Q: What chemical problem does this site on the glycine cleavage system H protein, from unclassified Lentisphaerota, pose for a binder?

A: The surface mixes acidic side chains with an exposed tyrosine, small nonpolar patches and open backbone groups. A partner has to cover the nonpolar parts while compensating the polar groups for the water they lose. All structures and outcomes here are computed, and only experiments could confirm them.

Q: The target sequence is: MKYYAETHEWVEIVDGIATVGITEFAAEELGDLTYVEMPAIGAVFEAGAVFGSVESVKAASDIYAPLAGKVCEINDALETNPEVLNEAAEGEGWICRFSDVDQSGLSKLMSREDYLKSIGK

The starting binder, an 87-residue minibinder, is: SLAELRDYPAAPAEEMLRIIEAGGRAVARDPNVTEKEVYDAMHFTRKNARIYPREFAKDEEAQEIAQELLIRLYDLQQERKAREKRQ

The two are predicted to dock like this:
Amino acid sequence: MKYYAETHEWVEIVDGIATVGITEFAAEELGDLTYVEMPAIGAVFEAGAVFGSVESVKAASDIYAPLAGKVCEINDALETNPEVLNEAAEGEGWICRFSDVDQSGLSKLMSREDYLKSIGK
Amino acid sequence: SLAELRDYPAAPAEEMLRIIEAGGRAVARDPNVTEKEVYDAMHFTRKNARIYPREFAKDEEAQEIAQELLIRLYDLQQERKAREKRQ
Repeated sequence: MKYYAETHEWVEIVDGIATVGITEFAAEELGDLTYVEMPAIGAVFEAGAVFGSVESVKAASDIYAPLAGKVCEINDALETNPEVLNEAAEGEGWICRFSDVDQSGLSKLMSREDYLKSIGK
Repeated sequence: SLAELRDYPAAPAEEMLRIIEAGGRAVARDPNVTEKEVYDAMHFTRKNARIYPREFAKDEEAQEIAQELLIRLYDLQQERKAREKRQ
């Protein structure tokens, strides 16, 4: 089950590992994504901290950590194929994974239904 | 690299940005550049923009080169996808 931030990130936790990406809405708003700035393995972020960015030729956006954690994996496919974010932002277009996650922070995030309402869908 | 920038004397941030710009410009305008080389230059440029965020925001040439790198990366990606689609 995914949880959503107002800044257009999603997070899904499986076995204590949080997978994070941007929403389909955010990817569509940016247009054809060309570059993803991904964090270093081992970097530690607090909830709400910038951990990366996404860019198209027309727009750029910082990506904010939906939960506190430590980066344990990055999606290397995004180096060569950032268009996966446009095609499958909430699936194969995940950006990074965090370990050491504080799951109590989920209470401050939206369900998919509440997120869709927040963007007028 | 960040290590090389650390070894510089206490130079103005504008001078350090000019050094980064020259590298980015050389990459963006090399007719034989690879997609990976453009990606690496873009990544390095964005990392350094976070070190000097206020200075980067005021430096129109650095921003133009960053945009030129991004456009070049986009073009190379599109060329690769077109070749893959024909095969």

Each variant is made from the best design so far, the incumbent, and compared with it. How does the binder fare with Q77N and K81R together?

A: It underperforms by a wide margin in silico. In binder helix 5, Q77 lies against target T34 and hydrogen-bonds to its backbone, whereas the shorter N77 only grazes the target. R81 rests on target E83 just as K81 does. Nearby contacts rearrange, with binder L70 leaving T34 and binder Y39 gaining a hydrogen bond to the backbone of target V36. Lost reach at 77 is a plausible cause, but the two changes are not separated.

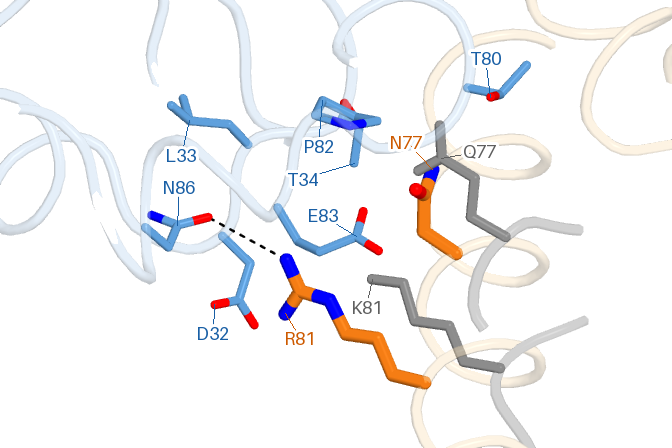
Q77N and K81R near target T34, T80, P82 and E83, with old side chains gray, new ones orange and target residues blue. Each close-up shows one of several predicted models, with close polar atoms joined by dashes; the text follows the consensus of the predictions, so the two can differ.

Q: What about E14D, in binder helix 2?

A: Predicted affinity is essentially unchanged, and the incumbent stays. Neither residue makes a lasting contact with the target, and the negative charge is preserved.

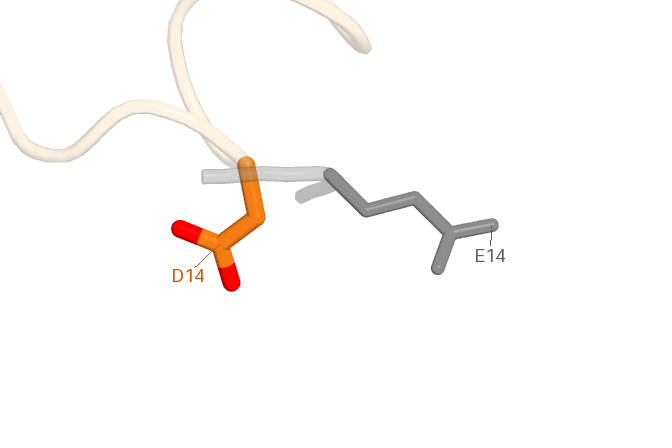
E14D, with the old binder laid onto the new pose and no target residue close enough to draw.

Q: What does R80L do in helix 5?

A: Predicted affinity decreases sharply. Binder R80 donates a hydrogen bond to the backbone of target T80, and with leucine no reliable binding pose emerges. Leucine's side chain cannot donate such a bond, which may account for the loss.

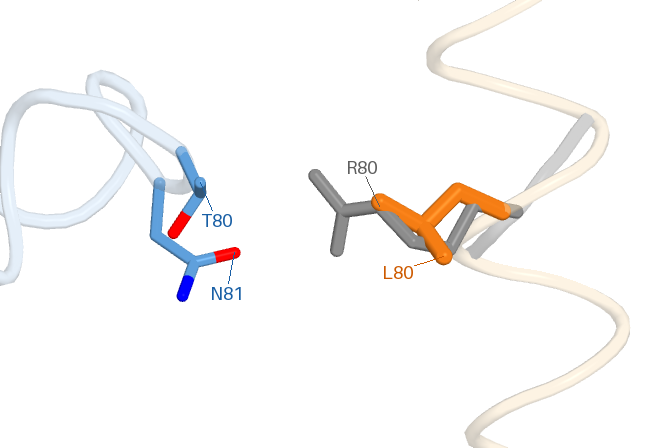
R80L beside target T80 and N81.

Q: And L70Y, on the same helix?

A: This variant underperforms badly in silico, and its placement on the target is uncertain. Binder L70 fits against target T34 and E55. A larger, rigid ring may simply not fit that space.

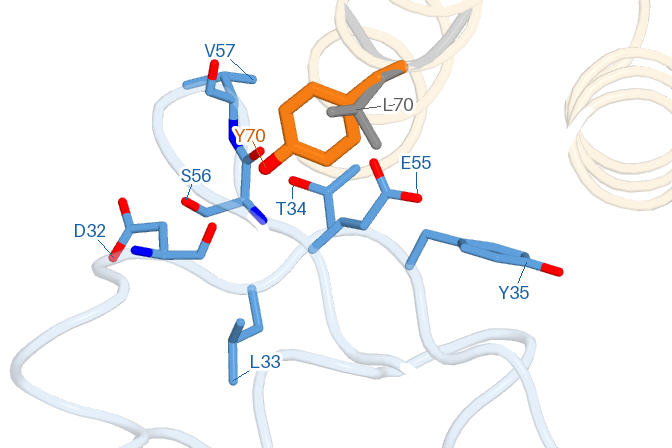
L70Y laid onto the earlier design's pose, near target T34, Y35, E55 and V57.

Q: How does the small, polar serine of R80S fare?

A: Predicted affinity falls steeply, with no dependable pose. Serine can donate a hydrogen bond, but is probably too short to reach the backbone of target T80. Taken with leucine, this suggests that the position needs arginine's length and polar tip, and perhaps its charge.

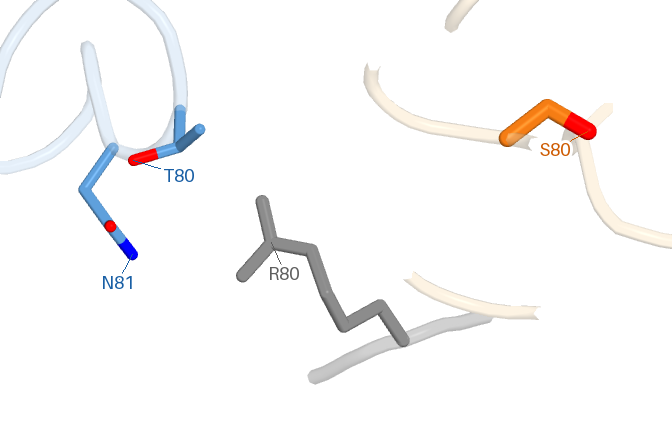
R80S laid onto the earlier design's pose, beside target T80 and N81.

Q: What happens when R46A is combined with R80L?

A: The pair greatly underperforms in silico, and the complex is left unresolved. R46, in binder helix 3, lies against target Y35 and forms a salt bridge with target E55, a bridge that alanine cannot make. Since R80L is already damaging alone, this says little about R46A itself.

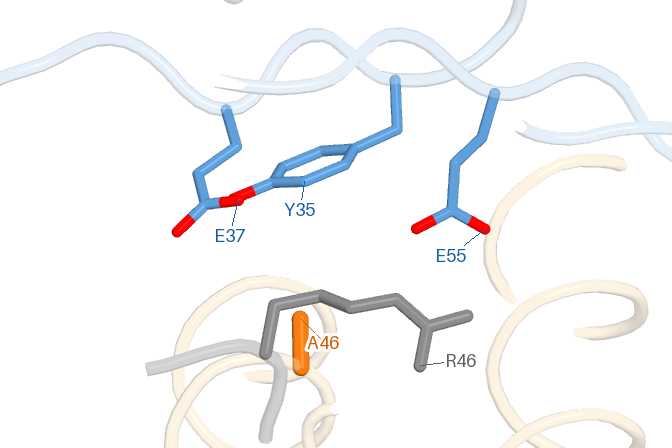
R46A laid onto the earlier design's pose, near target Y35, E37 and E55.

Q: What is the effect of Y74L, in helix 5?

A: A large decrease in predicted affinity follows. Binder Y74 covers target V57, while the leucine variant finds no convincing position. Leucine is nonpolar too, so the ring's reach and broad face may be what matters.

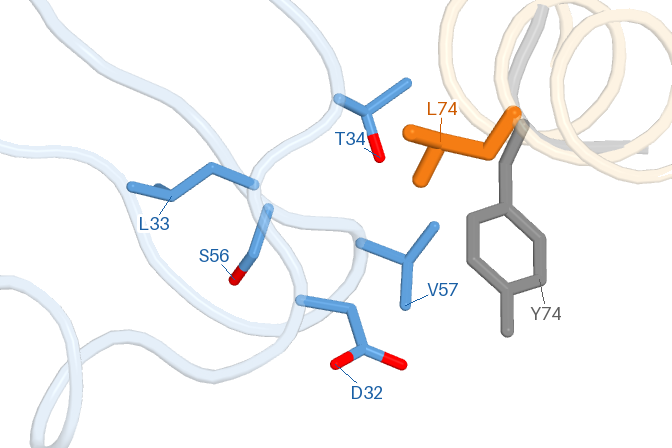
Y74L laid onto the earlier design's pose, near target T34, S56 and V57.

Q: And E35L, in binder helix 3?

A: It heavily underperforms in silico and yields no trustworthy pose. Binder E35 only brushes target T80, so its contacts do not explain the size of the effect.

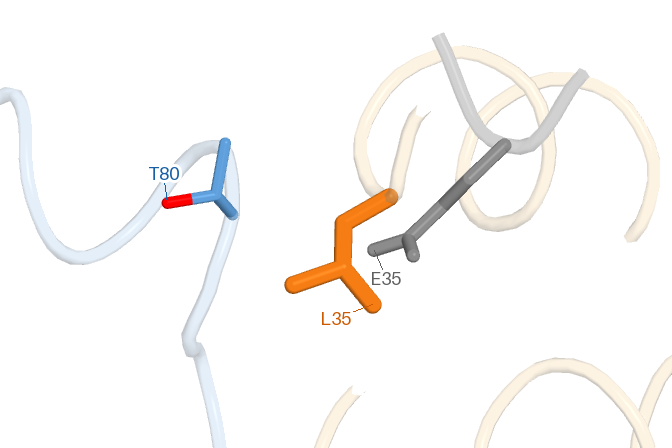
E35L beside target T80.

Q: What does R46L do by itself?

A: Predicted affinity decreases greatly, and the binding arrangement becomes unclear. Leucine could in principle lie against target Y35 as arginine does, but it cannot pair with target E55. That points to the salt bridge as an important part of this residue's contribution.

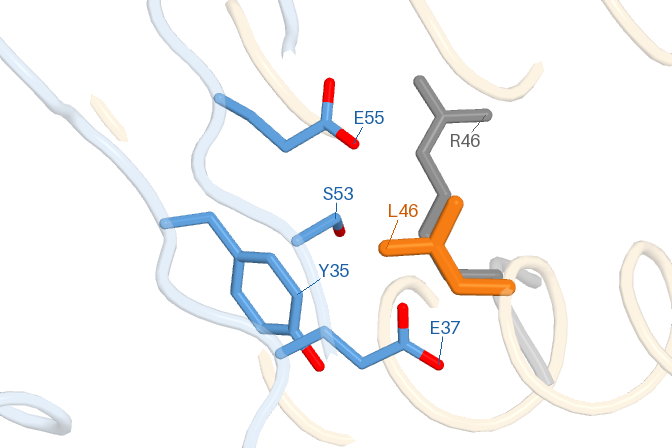
R46L near target Y35, E37, S53 and E55.

Q: How about the charge reversal R50E, one helical turn along?

A: The variant falls far below the incumbent in silico. Binder R50 forms salt bridges with target E37 and D62, whereas E50 puts a negative charge beside E37. Binder H43 and K47 pick up polar contacts with E37, but the bridge from binder K36 to target E79 disappears. Trading attraction for repulsion at this acidic patch is the likely cost.

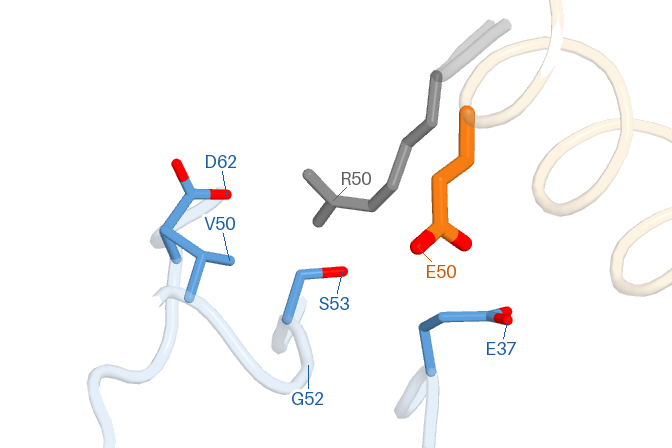
R50E near target E37, S53 and D62.

Q: What comes of Y39A with M42F, both in helix 3?

A: Together they underperform severely in silico. In the incumbent, binder Y39 and M42 both press on target Y35, and Y39 also meets target E79. The variant docks differently, with A39 against target T34 and F42 just skimming target S56 and V57. Removing one ring and adding another seems to spoil the fit around Y35, though neither change can be singled out.

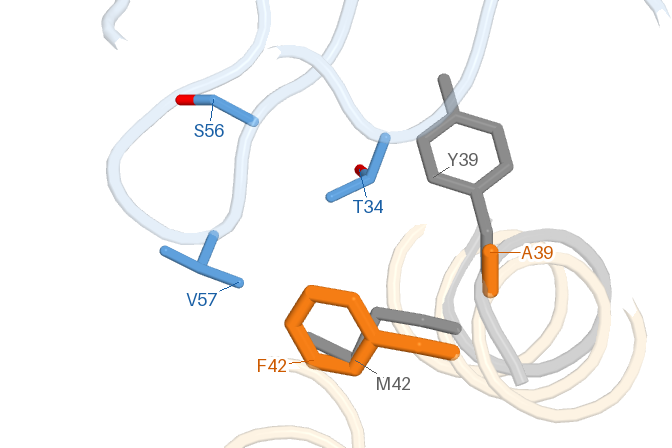
Y39A and M42F, with the old binder laid onto the new pose, near target T34, S56 and V57.

Q: And L70A with L73F, in helix 5?

A: Predicted affinity drops a long way, and no well-defined pose remains. Both binder leucines sit on target T34, with L70 also reaching target E55 and L73 reaching target Y35. Alanine may leave a gap and phenylalanine may crowd its neighbours, but either or both could be responsible.

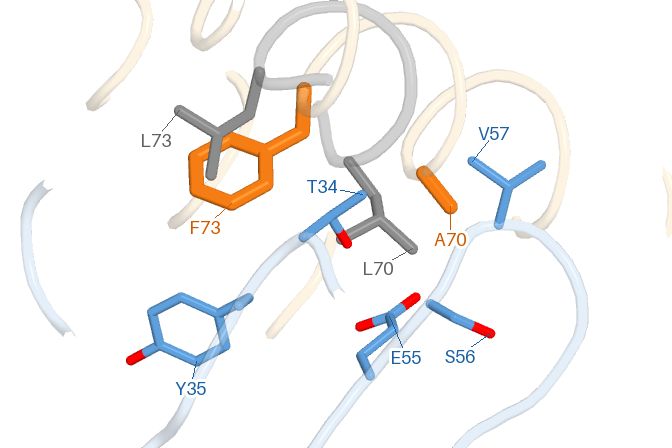
L70A and L73F near target T34, Y35 and E55.

Q: What does Y39M do alone?

A: It underperforms by a large margin in silico. M39 still contacts target Y35, but touches target P82 in place of E79, and the binder shifts. Binder K36 loses its salt bridge to E79, and binder H43 its hydrogen bond to Y35. The tyrosine ring may hold helix 3 in register in a way that flexible methionine cannot.

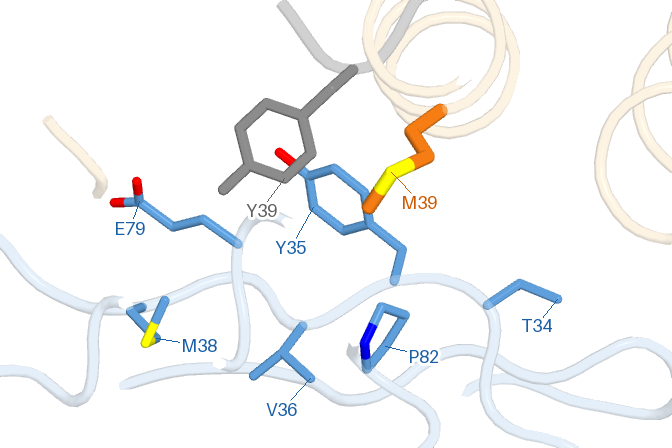
Y39M near target Y35, E79 and P82.

Q: How do H43K and D59N fare together?

A: They outperform the starting design in silico, and this variant becomes the incumbent. In helix 3, binder H43 hydrogen-bonds to target Y35, whereas K43 hardly meets it. Binder position 59 is in a loop and makes no steady target contact before or after. An unfavorable approach of binder D40 to target E79 also drops out of this model. Both changes make the binder more positive, which may suit an acidic target, but neither can take the credit alone.

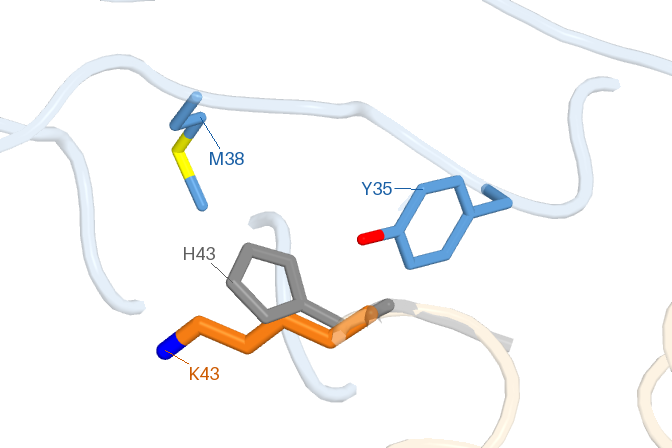
H43K near target Y35 and M38.

Q: What does M42L do on that background?

A: Predicted affinity increases, so L42 is carried forward alongside K43 and N59. Both methionine and leucine at this binder position lie against target Y35, so the contacts do not show why. Leucine is less flexible and may fill the space at a smaller cost in lost motion.

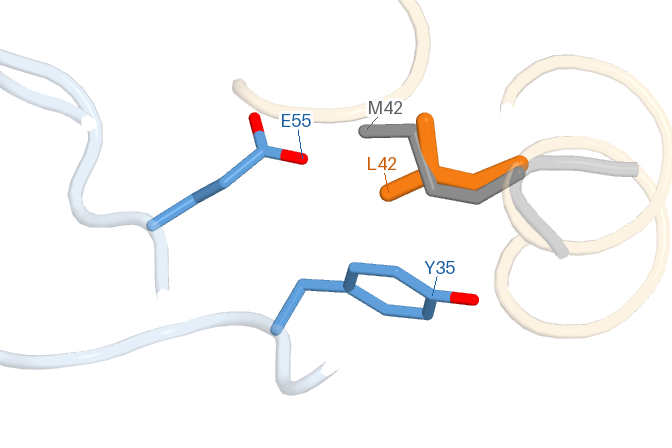
M42L near target Y35 and E55.

Q: And K36R, in helix 3?

A: It performs on a par with the incumbent in silico and is not kept. Binder R36 forms a salt bridge with target E79 just as K36 does, so either positive side chain appears to serve.

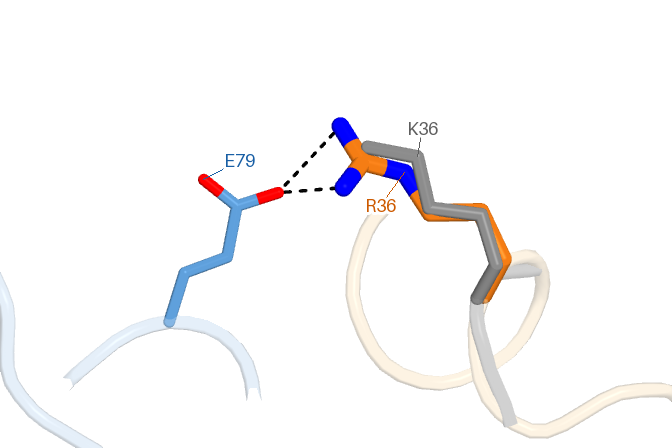
K36R beside target E79.

Q: What about Y39H with K43Y?

A: Predicted affinity decreases drastically, and the variant has no credible pose. The smaller, more polar histidine replaces the binder tyrosine that spans target Y35 and E79, while a bulky ring replaces a lysine with little target contact. The result fits the sensitivity of position 39 seen earlier, but K43Y may contribute too.

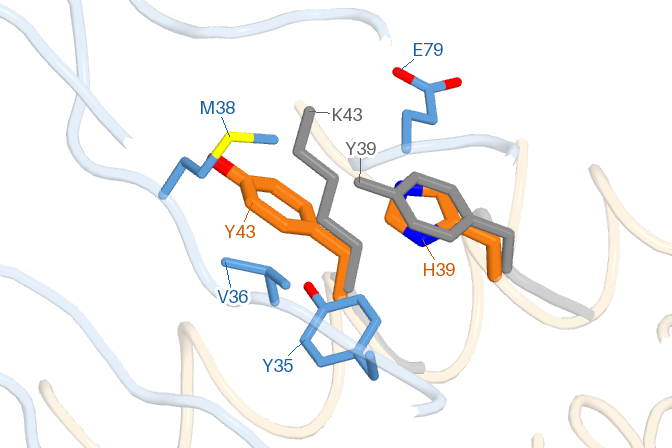
Y39H and K43Y laid onto the earlier design's pose, near target Y35, M38 and E79.

Q: What is the outcome of P53A, in binder helix 4?

A: It strongly underperforms in silico. Neither proline nor alanine makes sustained contact with the target, so the interface offers no explanation. Proline restricts the backbone and might help set the binder's own shape.

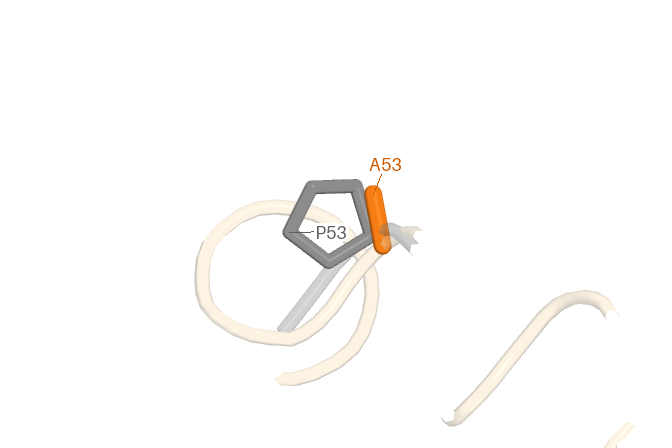
P53A, with no target residue close enough to draw.

Q: Which design is best overall?

A: The one carrying M42L, H43K and D59N, which outperforms the start in silico and has a confidently predicted interface. Its model also shows binder Q67 hydrogen-bonding to the backbone of target V57. Binder D40 is again near target E79, so relief of that repulsion is a doubtful explanation for the gain.

Its sequence is: SLAELRDYPAAPAEEMLRIIEAGGRAVARDPNVTEKEVYDALKFTRKNARIYPREFAKNEEAQEIAQELLIRLYDLQQERKAREKRQ

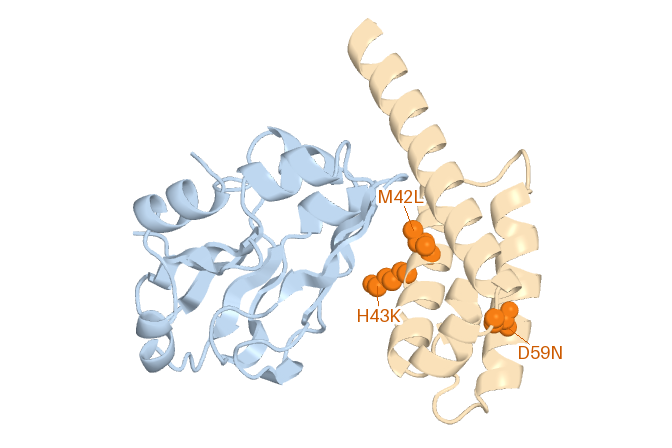
The whole final complex, with the target pale blue, the binder pale orange and the side chains that differ from the start as orange spheres.

Q: So what does this target want from a binder?

A: The predictions favor a closely fitted core, supplied by binder helices 3 and 5, over target T34, Y35 and V57. That means tyrosine at binder positions 39 and 74, and leucine at 42, 70 and 73, although 73 is only tested in a pair.

Around that core, they favor long, positive side chains facing the target's acids: binder R46 for E55, R50 for E37 and D62, and lysine or arginine at 36 for E79. Binder R80, and probably Q77, need the length to hydrogen-bond to the target backbone at T80 and T34 respectively. Binder K43 and N59 are favored as a pair.

The predictions argue against reversing or removing the charges at 46 and 50, shortening the backbone-binding side chains, and adding bulk at 70 or trimming the core tyrosines. They also favor keeping binder E35 and P53, since a residue with little or no target contact is not necessarily free to change.